# Interface edits to a minibinder against a head-tail adaptor protein

The binder covered a stretch of β-strands and adjoining loops on the target, a head-tail adaptor protein. This surface mixed nonpolar side chains, including a tryptophan, with histidines, arginines and small polar groups. All structures and binding outcomes described here were computed predictions, and none was measured experimentally.

Target sequence: METIEVWRGQSTTDTDGNPIQGKPVRVGTFQAMVAPTSTTDQTEENASPQTIEYTIHIRGSQPTGIQATDLIKVRGILLPVKGKPQVWNNLHGRHIGDVITVGEREG

Starting binder, 69 residues: SWFMSDAELKAALYLFQLIKGLKEATEEELENMSEKELKKFLKRFAKKYGYPNIYTLEMSIEAVVDDAN

Backbone model:
């Protein structure tokens, strides 16, 4: 289990009222289980060094509130959220955890 | 390591197998596994049934067995 940080951009305006993106601020930290994003159980040759991508698993009694536009600092690297964060609940609606994929998007 | 203790995960995994109609390990086989053996078993289980990794599998197990109570 390891600490990850959630960083979120700020909506600000300039003096003329034009929208600008402010610097991201840290909005939270979580304890997480982090795995390389992979569909195979063999790991020696299935890691691709061209892209850095992790699947992050956060347990808790309530959803983390992590957004698709957030940045996650994990293992010293600030990575964007890929896709939509998954919120996992049991069949009675009780929260189990969040699953977040992070990684650089292919240009 | 996983979010649950080894004993909790073994009990949950046994119940998960019963609920899903699976027979990958008996209750006795699970109880006798070391932590290292349990990790290898979970990796094989995740691959066989299409889970991305053992942590996603653990969350799936909890989602199913937590509903049993």
């Amino acid at each position: 289990m390891e600490t990850i940080e959630v960083w979120r951009g700020q909506s600000t305006t300039d003096t003329d009222g034009n929208p600008i993106q402010g610097k991201p601020v840290r909005v939270g930290t979580f304890q997480a289980m982090v795995a390389p994003t992979s569909t195979t159980d063999q790991t020696e040759e299935n890691a691709s060094p061209q892209t850095i991508e992790y699947t992050i698993h956060i347990r808790g009694s309530q959803p983390t509130g992590i957004q698709a536009t957030d940045l996650i600092k994990v293992r010293g690297i600030l990575l964007p959220v890929k896709g939509k964060p998954q919120v996992w609940n049991n069949l009675h609606g009780r929260h189990i955890g969040d699953v977040i994929t992070v990684g650089e998007r292919e240009g | 390591s996983w979010f649950m203790s080894d004993a909790e995960l073994k009990a949950a995994l046994y119940l998960f197998q019963l609920i899903k109609g699976l027979k990958e390990a008996t209750e006795e086989e699970l109880e006798n596994m070391s932590e290292k053996e349990l990790k290898k078993f979970l990796k094989r289980f995740a691959k066989k049934y299409g889970y991305p990794n053992i942590y996603t599998l653990e969350m799936s197990i909890e989602a199913v067995v937590d509903d049993a109570n």

Each trial edited the parent, meaning the best design up to that point. Edits always refer to binder residues.

## The loops and helix 4 against the target strands

Trial 1 made F3K/A63L. Binder F3, in the N-terminal loop, had rested against target M1, M33, H57 and R59, while A63 in helix 4 had grazed target N89, N90 and I96. All told, the variant was predicted to bind far more weakly. It had no reliable modelled pose, and either lost aromatic packing or crowding by leucine could have been responsible.

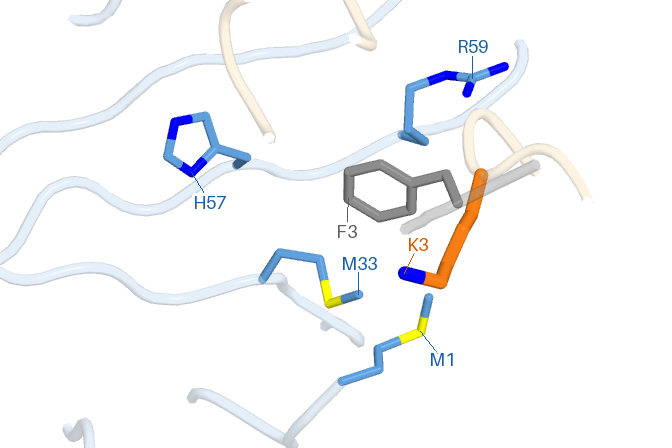
F3K overlaid on the parent's pose near target M1, M33, H57 and R59, with the old side chain gray, the new one orange and target residues blue. Dashes in these pictures mark polar contacts in a single prediction; some don't hold up in repeat predictions, and the text doesn't count them.

Trial 2 made K43M/M59R/D67N. In helix 4, binder M59 had nestled among target H57, W88, I96, G97 and V99, and D67 had met target L91 and H92. K43, in helix 3, had brushed target D41. The prediction read as a probable large loss of affinity. No dependable pose emerged, but placing a charge in the largely nonpolar methionine site was a plausible cause.

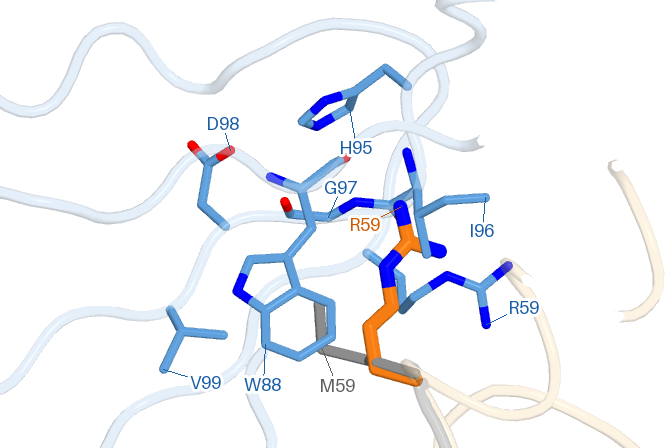
M59R overlaid on the parent's pose, with target W88, I96, G97 and V99.

Trial 3 made N53F/T56K. Binder loop residue N53 and helix 4 residue T56 had both hydrogen-bonded to target H57, and had touched target A35 and W88, respectively. Predicted affinity fell sharply. The variant could not be placed reliably, perhaps because two bulky side chains had replaced the histidine's compact polar partners.

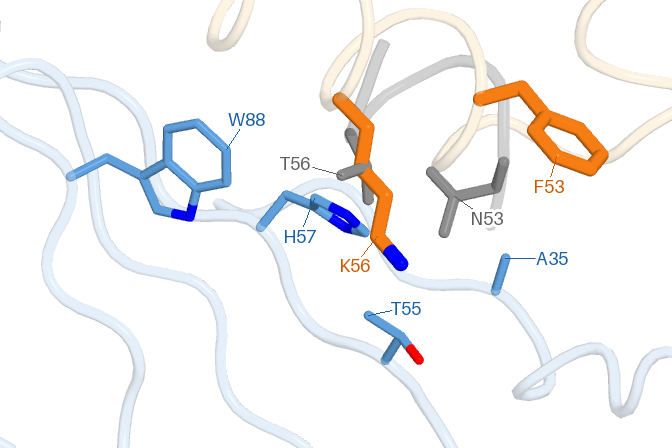
N53F/T56K beside target A35, T55, H57 and W88.

Trial 4 made S60E/E62D in helix 4. Binder S60 had lightly touched target W88, and E62 had formed a salt bridge with target R59. The complex was predicted to be less tight than the parent's. Its geometry was uncertain, though aspartate may have reached the arginine less easily, or glutamate may have suited the tryptophan's surroundings poorly.

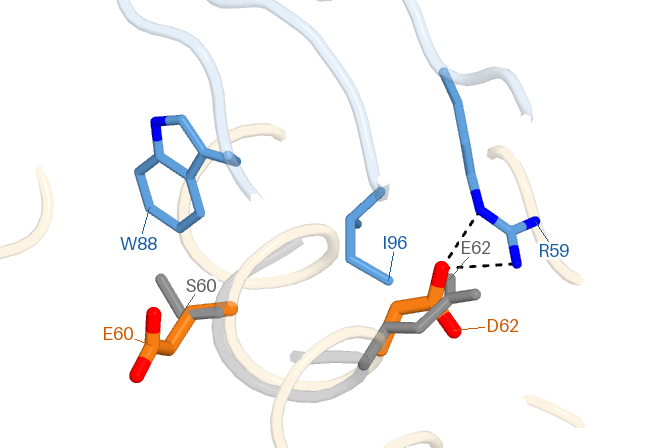
S60E/E62D beside target R59, W88 and I96.

Trial 5 made M4S/S60A. Binder loop residue M4 had made no persistent target contact, and S60 had only skimmed target W88. Applied to this binder, the pair was predicted to be roughly neutral, and it was not kept. A60 settled against target W88. Binder W2 gained contact with target H57 and I58 and a backbone hydrogen bond to target R59, while binder F3 left target M1, M33 and H57. One aromatic residue seemed to have replaced the other with little net benefit.

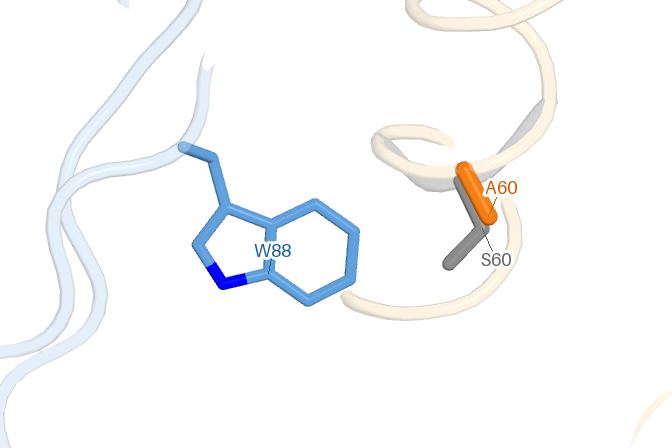
S60A beside target W88.

Trial 6 made F3D/E62S/D67E. Binder F3 had covered the patch around target M33 and H57, E62 had paired with target R59, and D67 had leaned on target L91 and H92. As a variant of the parent, this was a weaker predicted binder. No trustworthy pose was obtained, but removing both an aromatic ring and a salt bridge offered a likely explanation.

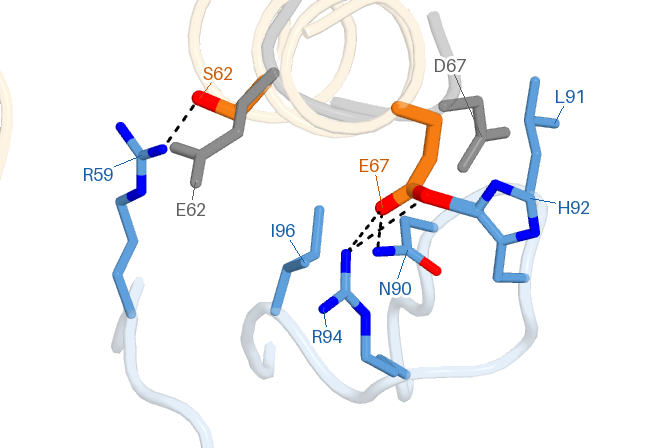
E62S/D67E near target R59, L91, H92 and R94.

Trial 7 made F3L/D66T. Binder F3 had contacted target M1, M33, H57 and R59, and D66 in helix 4 had hydrogen-bonded to target N90. Overall, the variant was expected to bind more weakly. Its placement was unresolved. Leucine may have covered the patch less well, or threonine may have missed the polar contact.

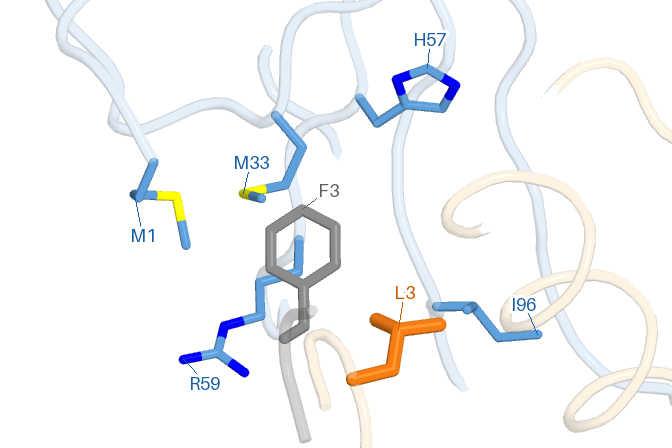
F3L beside target M1, M33, H57, R59 and I96.

## Helix 3 and the core of the interface

Trial 8 made K43Y/M59W. Binder K43 had just reached target D41, whereas M59 had filled the site lined by target H57, W88 and V99. The computed result pointed to a large loss of affinity. Although no reliable pose supported the inference, a rigid indole may have been too large for a space occupied by flexible methionine.

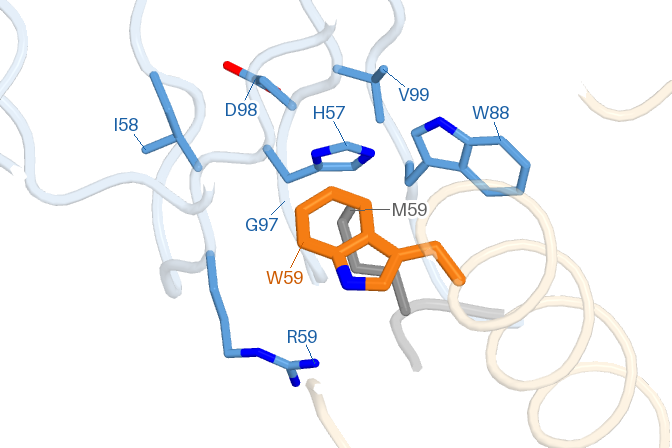
M59W among target H57, W88, G97 and V99.

Trial 9 made Y55K/M59I. Binder Y55, in helix 4, had lain across target M33, A35 and H57, and M59 had occupied the neighbouring site by target W88. Predicted affinity dropped steeply. The pose was again uncertain. Lysine lacks tyrosine's flat packing surface and isoleucine branches near the backbone, so either could have spoiled the fit.

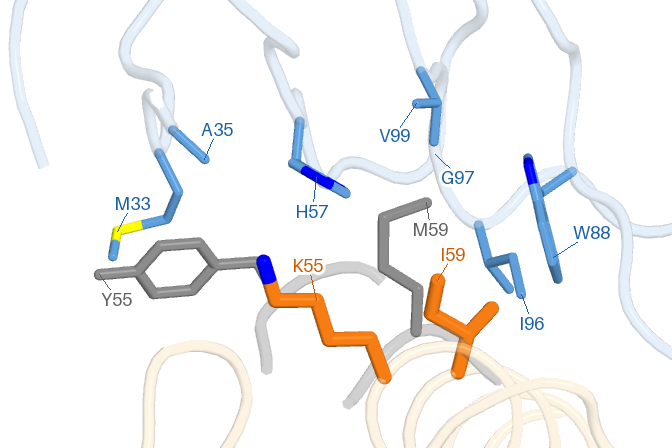
Y55K/M59I near target M33, A35, H57, W88 and V99.

Trial 10 made K47Y/Y55F/D66E. Binder K47 in helix 3 had grazed target D41, Y55 had covered target M33, A35 and H57, and D66 had hydrogen-bonded to target N90. The modelled complex held together less tightly than the parent's. F55 kept the tyrosine's partners, and Y47 made no lasting contact. E66 formed a salt bridge with target R94 in place of the hydrogen bond, and binder D67 lost target H92. The new charge pair apparently did not offset the other changes, and the starting design remained the parent.

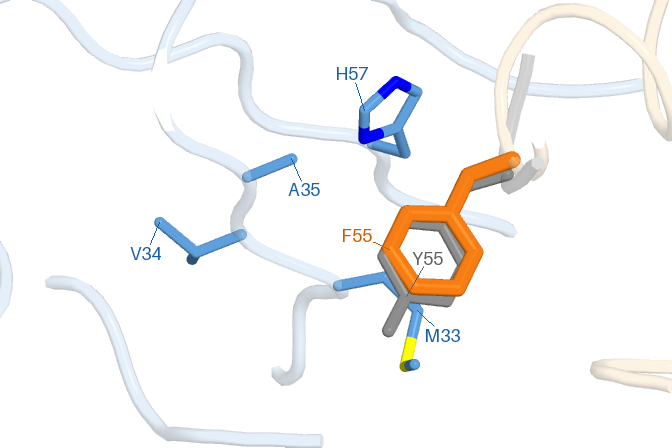
Y55F beside target M33, V34, A35 and H57.

## The binder loops and the site around target W88

Trial 11 made M4K/P52Q, both in loops. Binder M4 had lacked a steady partner, and P52 had brushed target S38. The pair was predicted to be strongly beneficial, and the variant became the parent. Q52 hydrogen-bonded to target T55, and K4 lightly touched target R59. Binder W2 engaged target H57, I58 and R59 as binder F3 withdrew from target M1, M33 and H57. Because the same exchange had brought no gain in trial 5, the new glutamine bond or release of proline's backbone constraint seemed a likelier explanation, although neither edit was tested alone.

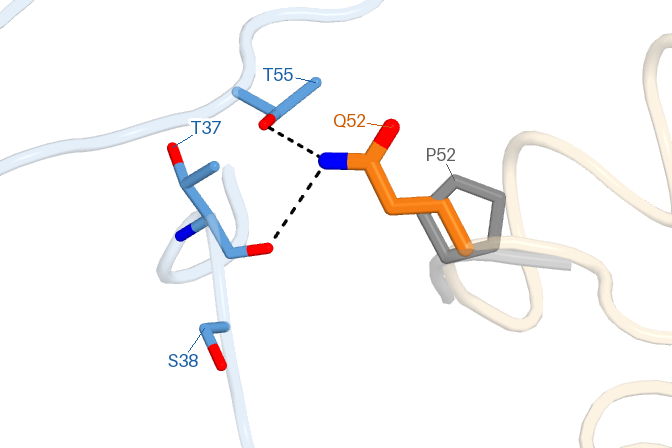
P52Q beside target T37, S38 and T55.

Trial 12 made E27K/A63I. Binder E27 in helix 2 had no regular target contact, and A63 in this parent had shared a backbone-to-backbone hydrogen bond with target L91. The variant was a stronger predicted binder than its parent, and both edits were carried forward. I63 packed against target W88, N90 and I96. Binder D67 gained contact with target L91 but lost a salt bridge to target R94, and binder E62 lost contact with target I96. Isoleucine plausibly filled space that alanine had left open, though E27K may have contributed. The similarly sized leucine in trial 1 had come with F3K, so that loss did not establish a size limit here.

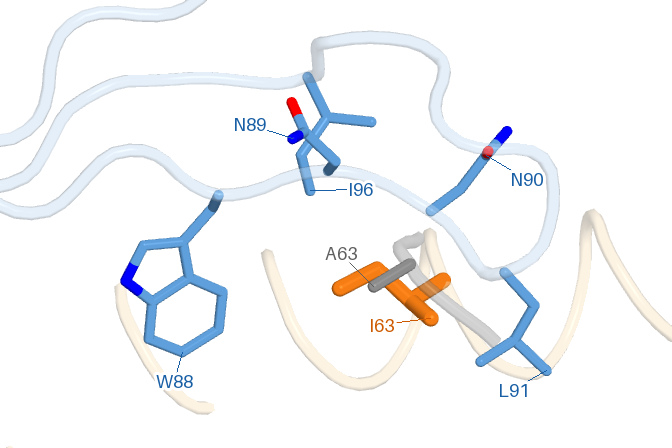
A63I among target W88, N89, N90, L91 and I96.

Trial 13 made W2D/Y55F. Binder W2 had spanned target H57, I58, R59, I96 and G97, with a backbone hydrogen bond to the arginine, and Y55 had rested on target M33, A35 and H57. On balance, the variant was predicted to bind more weakly. D2 touched only target R59, while F55 kept the tyrosine's contacts. Binder E58 gained a salt bridge to target R59, binder M59 also met that arginine, and binder E62 regained target I96. These additions probably could not replace the broad indole surface, although a cost from Y55F was not excluded.

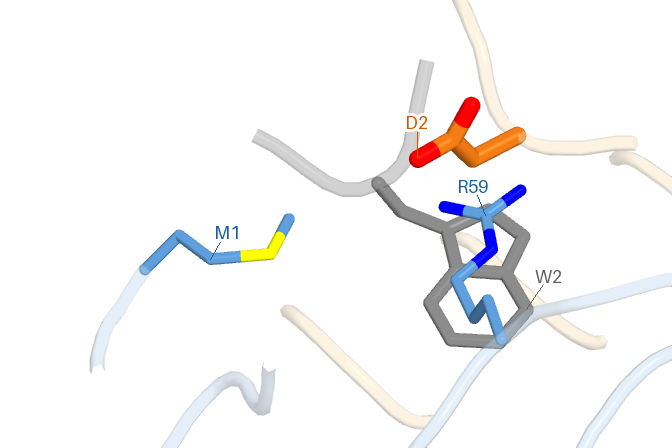
W2D near target M1 and R59, with the parent overlaid on the variant's pose.

Trial 14 made Y55F/M59R. Binder Y55 had sat on the patch around target M33, and M59 in the site beside target W88. A large loss of affinity was the predicted result. No credible pose was found. Since phenylalanine had preserved its packing in trials 10 and 13, and M59R had also accompanied a large loss in trial 2, the arginine was the likelier cause.

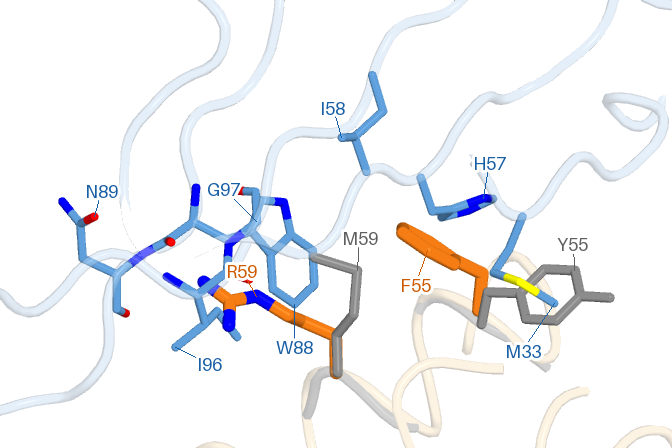
Y55F/M59R overlaid on the parent's pose near target M33, H57, W88 and I96.

## The periphery and the contacts around target H57

Trial 15 made L18K/E58Q/V64A. None of the original binder residues, L18 in helix 1 or E58 and V64 in helix 4, had touched the target consistently. Predicted affinity rose, and this variant became the parent. The new side chains also made no steady contact, but binder E62 gained packing against target I96, and binder D67 hydrogen-bonded to the backbone of target L91. Direct contacts at the edited positions did not explain the gain, which may have reflected a small shift of the helix or the altered charge.

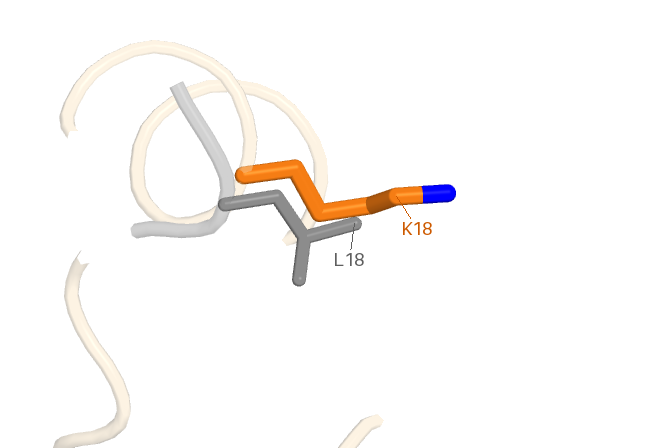
L18K, with no target residue near enough to be drawn.

Trial 16 made K4S/Q52P/E62D. Binder K4 had skimmed target R59, Q52 had hydrogen-bonded to target T55, and E62 had paired with target R59 while touching target I96. The complex was predicted to be far less tight than the parent's. S4 and P52 had no stable partners, and D62 kept the salt bridge but not the packing. Binder W2 gained target M33, binder N53 gained target A35, and binder T56 hydrogen-bonded to target H57. The loss fitted a useful role for Q52, but E62D had also accompanied a decline in trial 4.

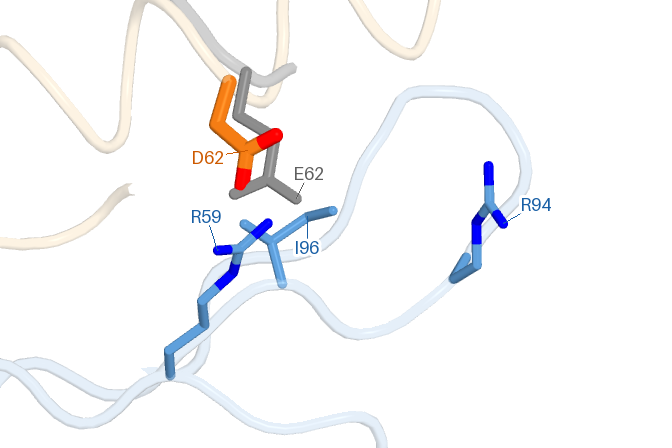
E62D beside target R59, R94 and I96.

Trial 17 made N53Y/Y55M. Binder N53 had hydrogen-bonded to target H57, and Y55 had lain against target M33, A35 and H57. Together the edits were predicted to be highly detrimental. The pose was unreliable. As in trial 3, an aromatic residue at binder position 53 may have disrupted a close polar contact, and losing the ring at binder position 55 may have added to the cost.

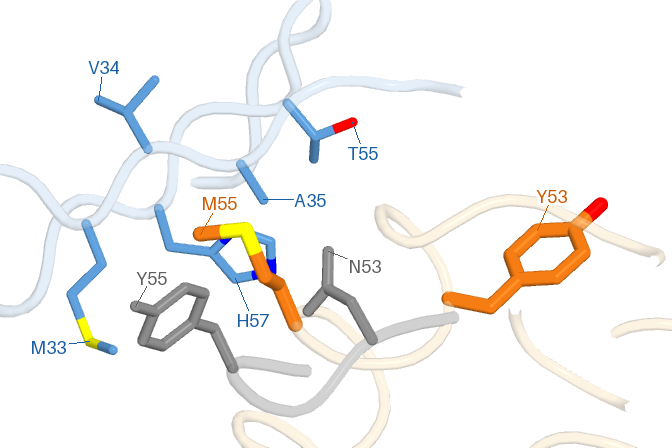
N53Y/Y55M near target M33, A35, T55 and H57.

Trial 18 made W2R/Y55W/M59S. All three original binder residues had touched target H57, with W2 extending to target I96, Y55 to target M33 and M59 to target W88. Relative to the parent, this was a much weaker predicted binder. It could not be positioned with confidence, plausibly because a new charge, a larger ring and an underfilled site had disturbed the central packing together.

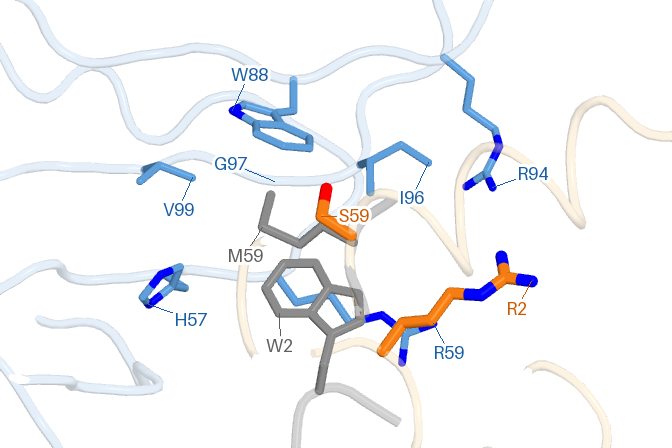
W2R/M59S overlaid on the parent's pose near target H57, R59, W88, I96 and V99.

## The interface as a whole

The best design came from trial 15 and carried M4K/L18K/E27K/P52Q/E58Q/A63I/V64A. It was predicted to bind far better than the starting design, and its interface was modelled with confidence.

Final binder: SWFKSDAELKAALYLFQKIKGLKEATKEELENMSEKELKKFLKRFAKKYGYQNIYTLQMSIEIAVDDAN

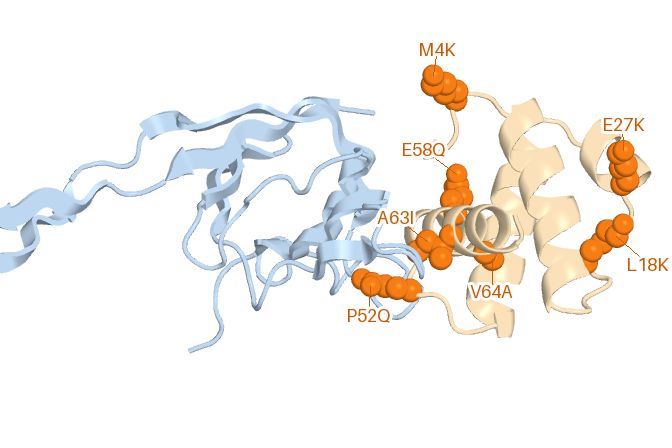
The final complex, with the target pale blue, the binder pale orange and side chains that differ from the start shown as orange spheres.

Because every trial combined edits, the preferences of single positions remained inferences. The predictions favored a largely nonpolar binder core: tryptophan at position 2 over target H57 through R59, tyrosine at 55 on target M33 and A35, flexible methionine at 59 beside target W88 and V99, and isoleucine at 63 against target W88 and I96.

Around that core they favored polar side chains of suitable reach. Binder Q52 bonded to target T55, compact N53 to target H57, E62 to target R59, D66 to target N90 and R94, and D67 to the backbone of target L91, while the small binder T56 lay against target W88. The predictions disfavored variants that put a charge at binder position 2, added bulk at 53 or 56, removed the ring at 55, shortened the side chain at 62 or restored proline at 52. They strongly disfavored every variant that replaced binder M59, whether with a charged, bulky, branched or small residue.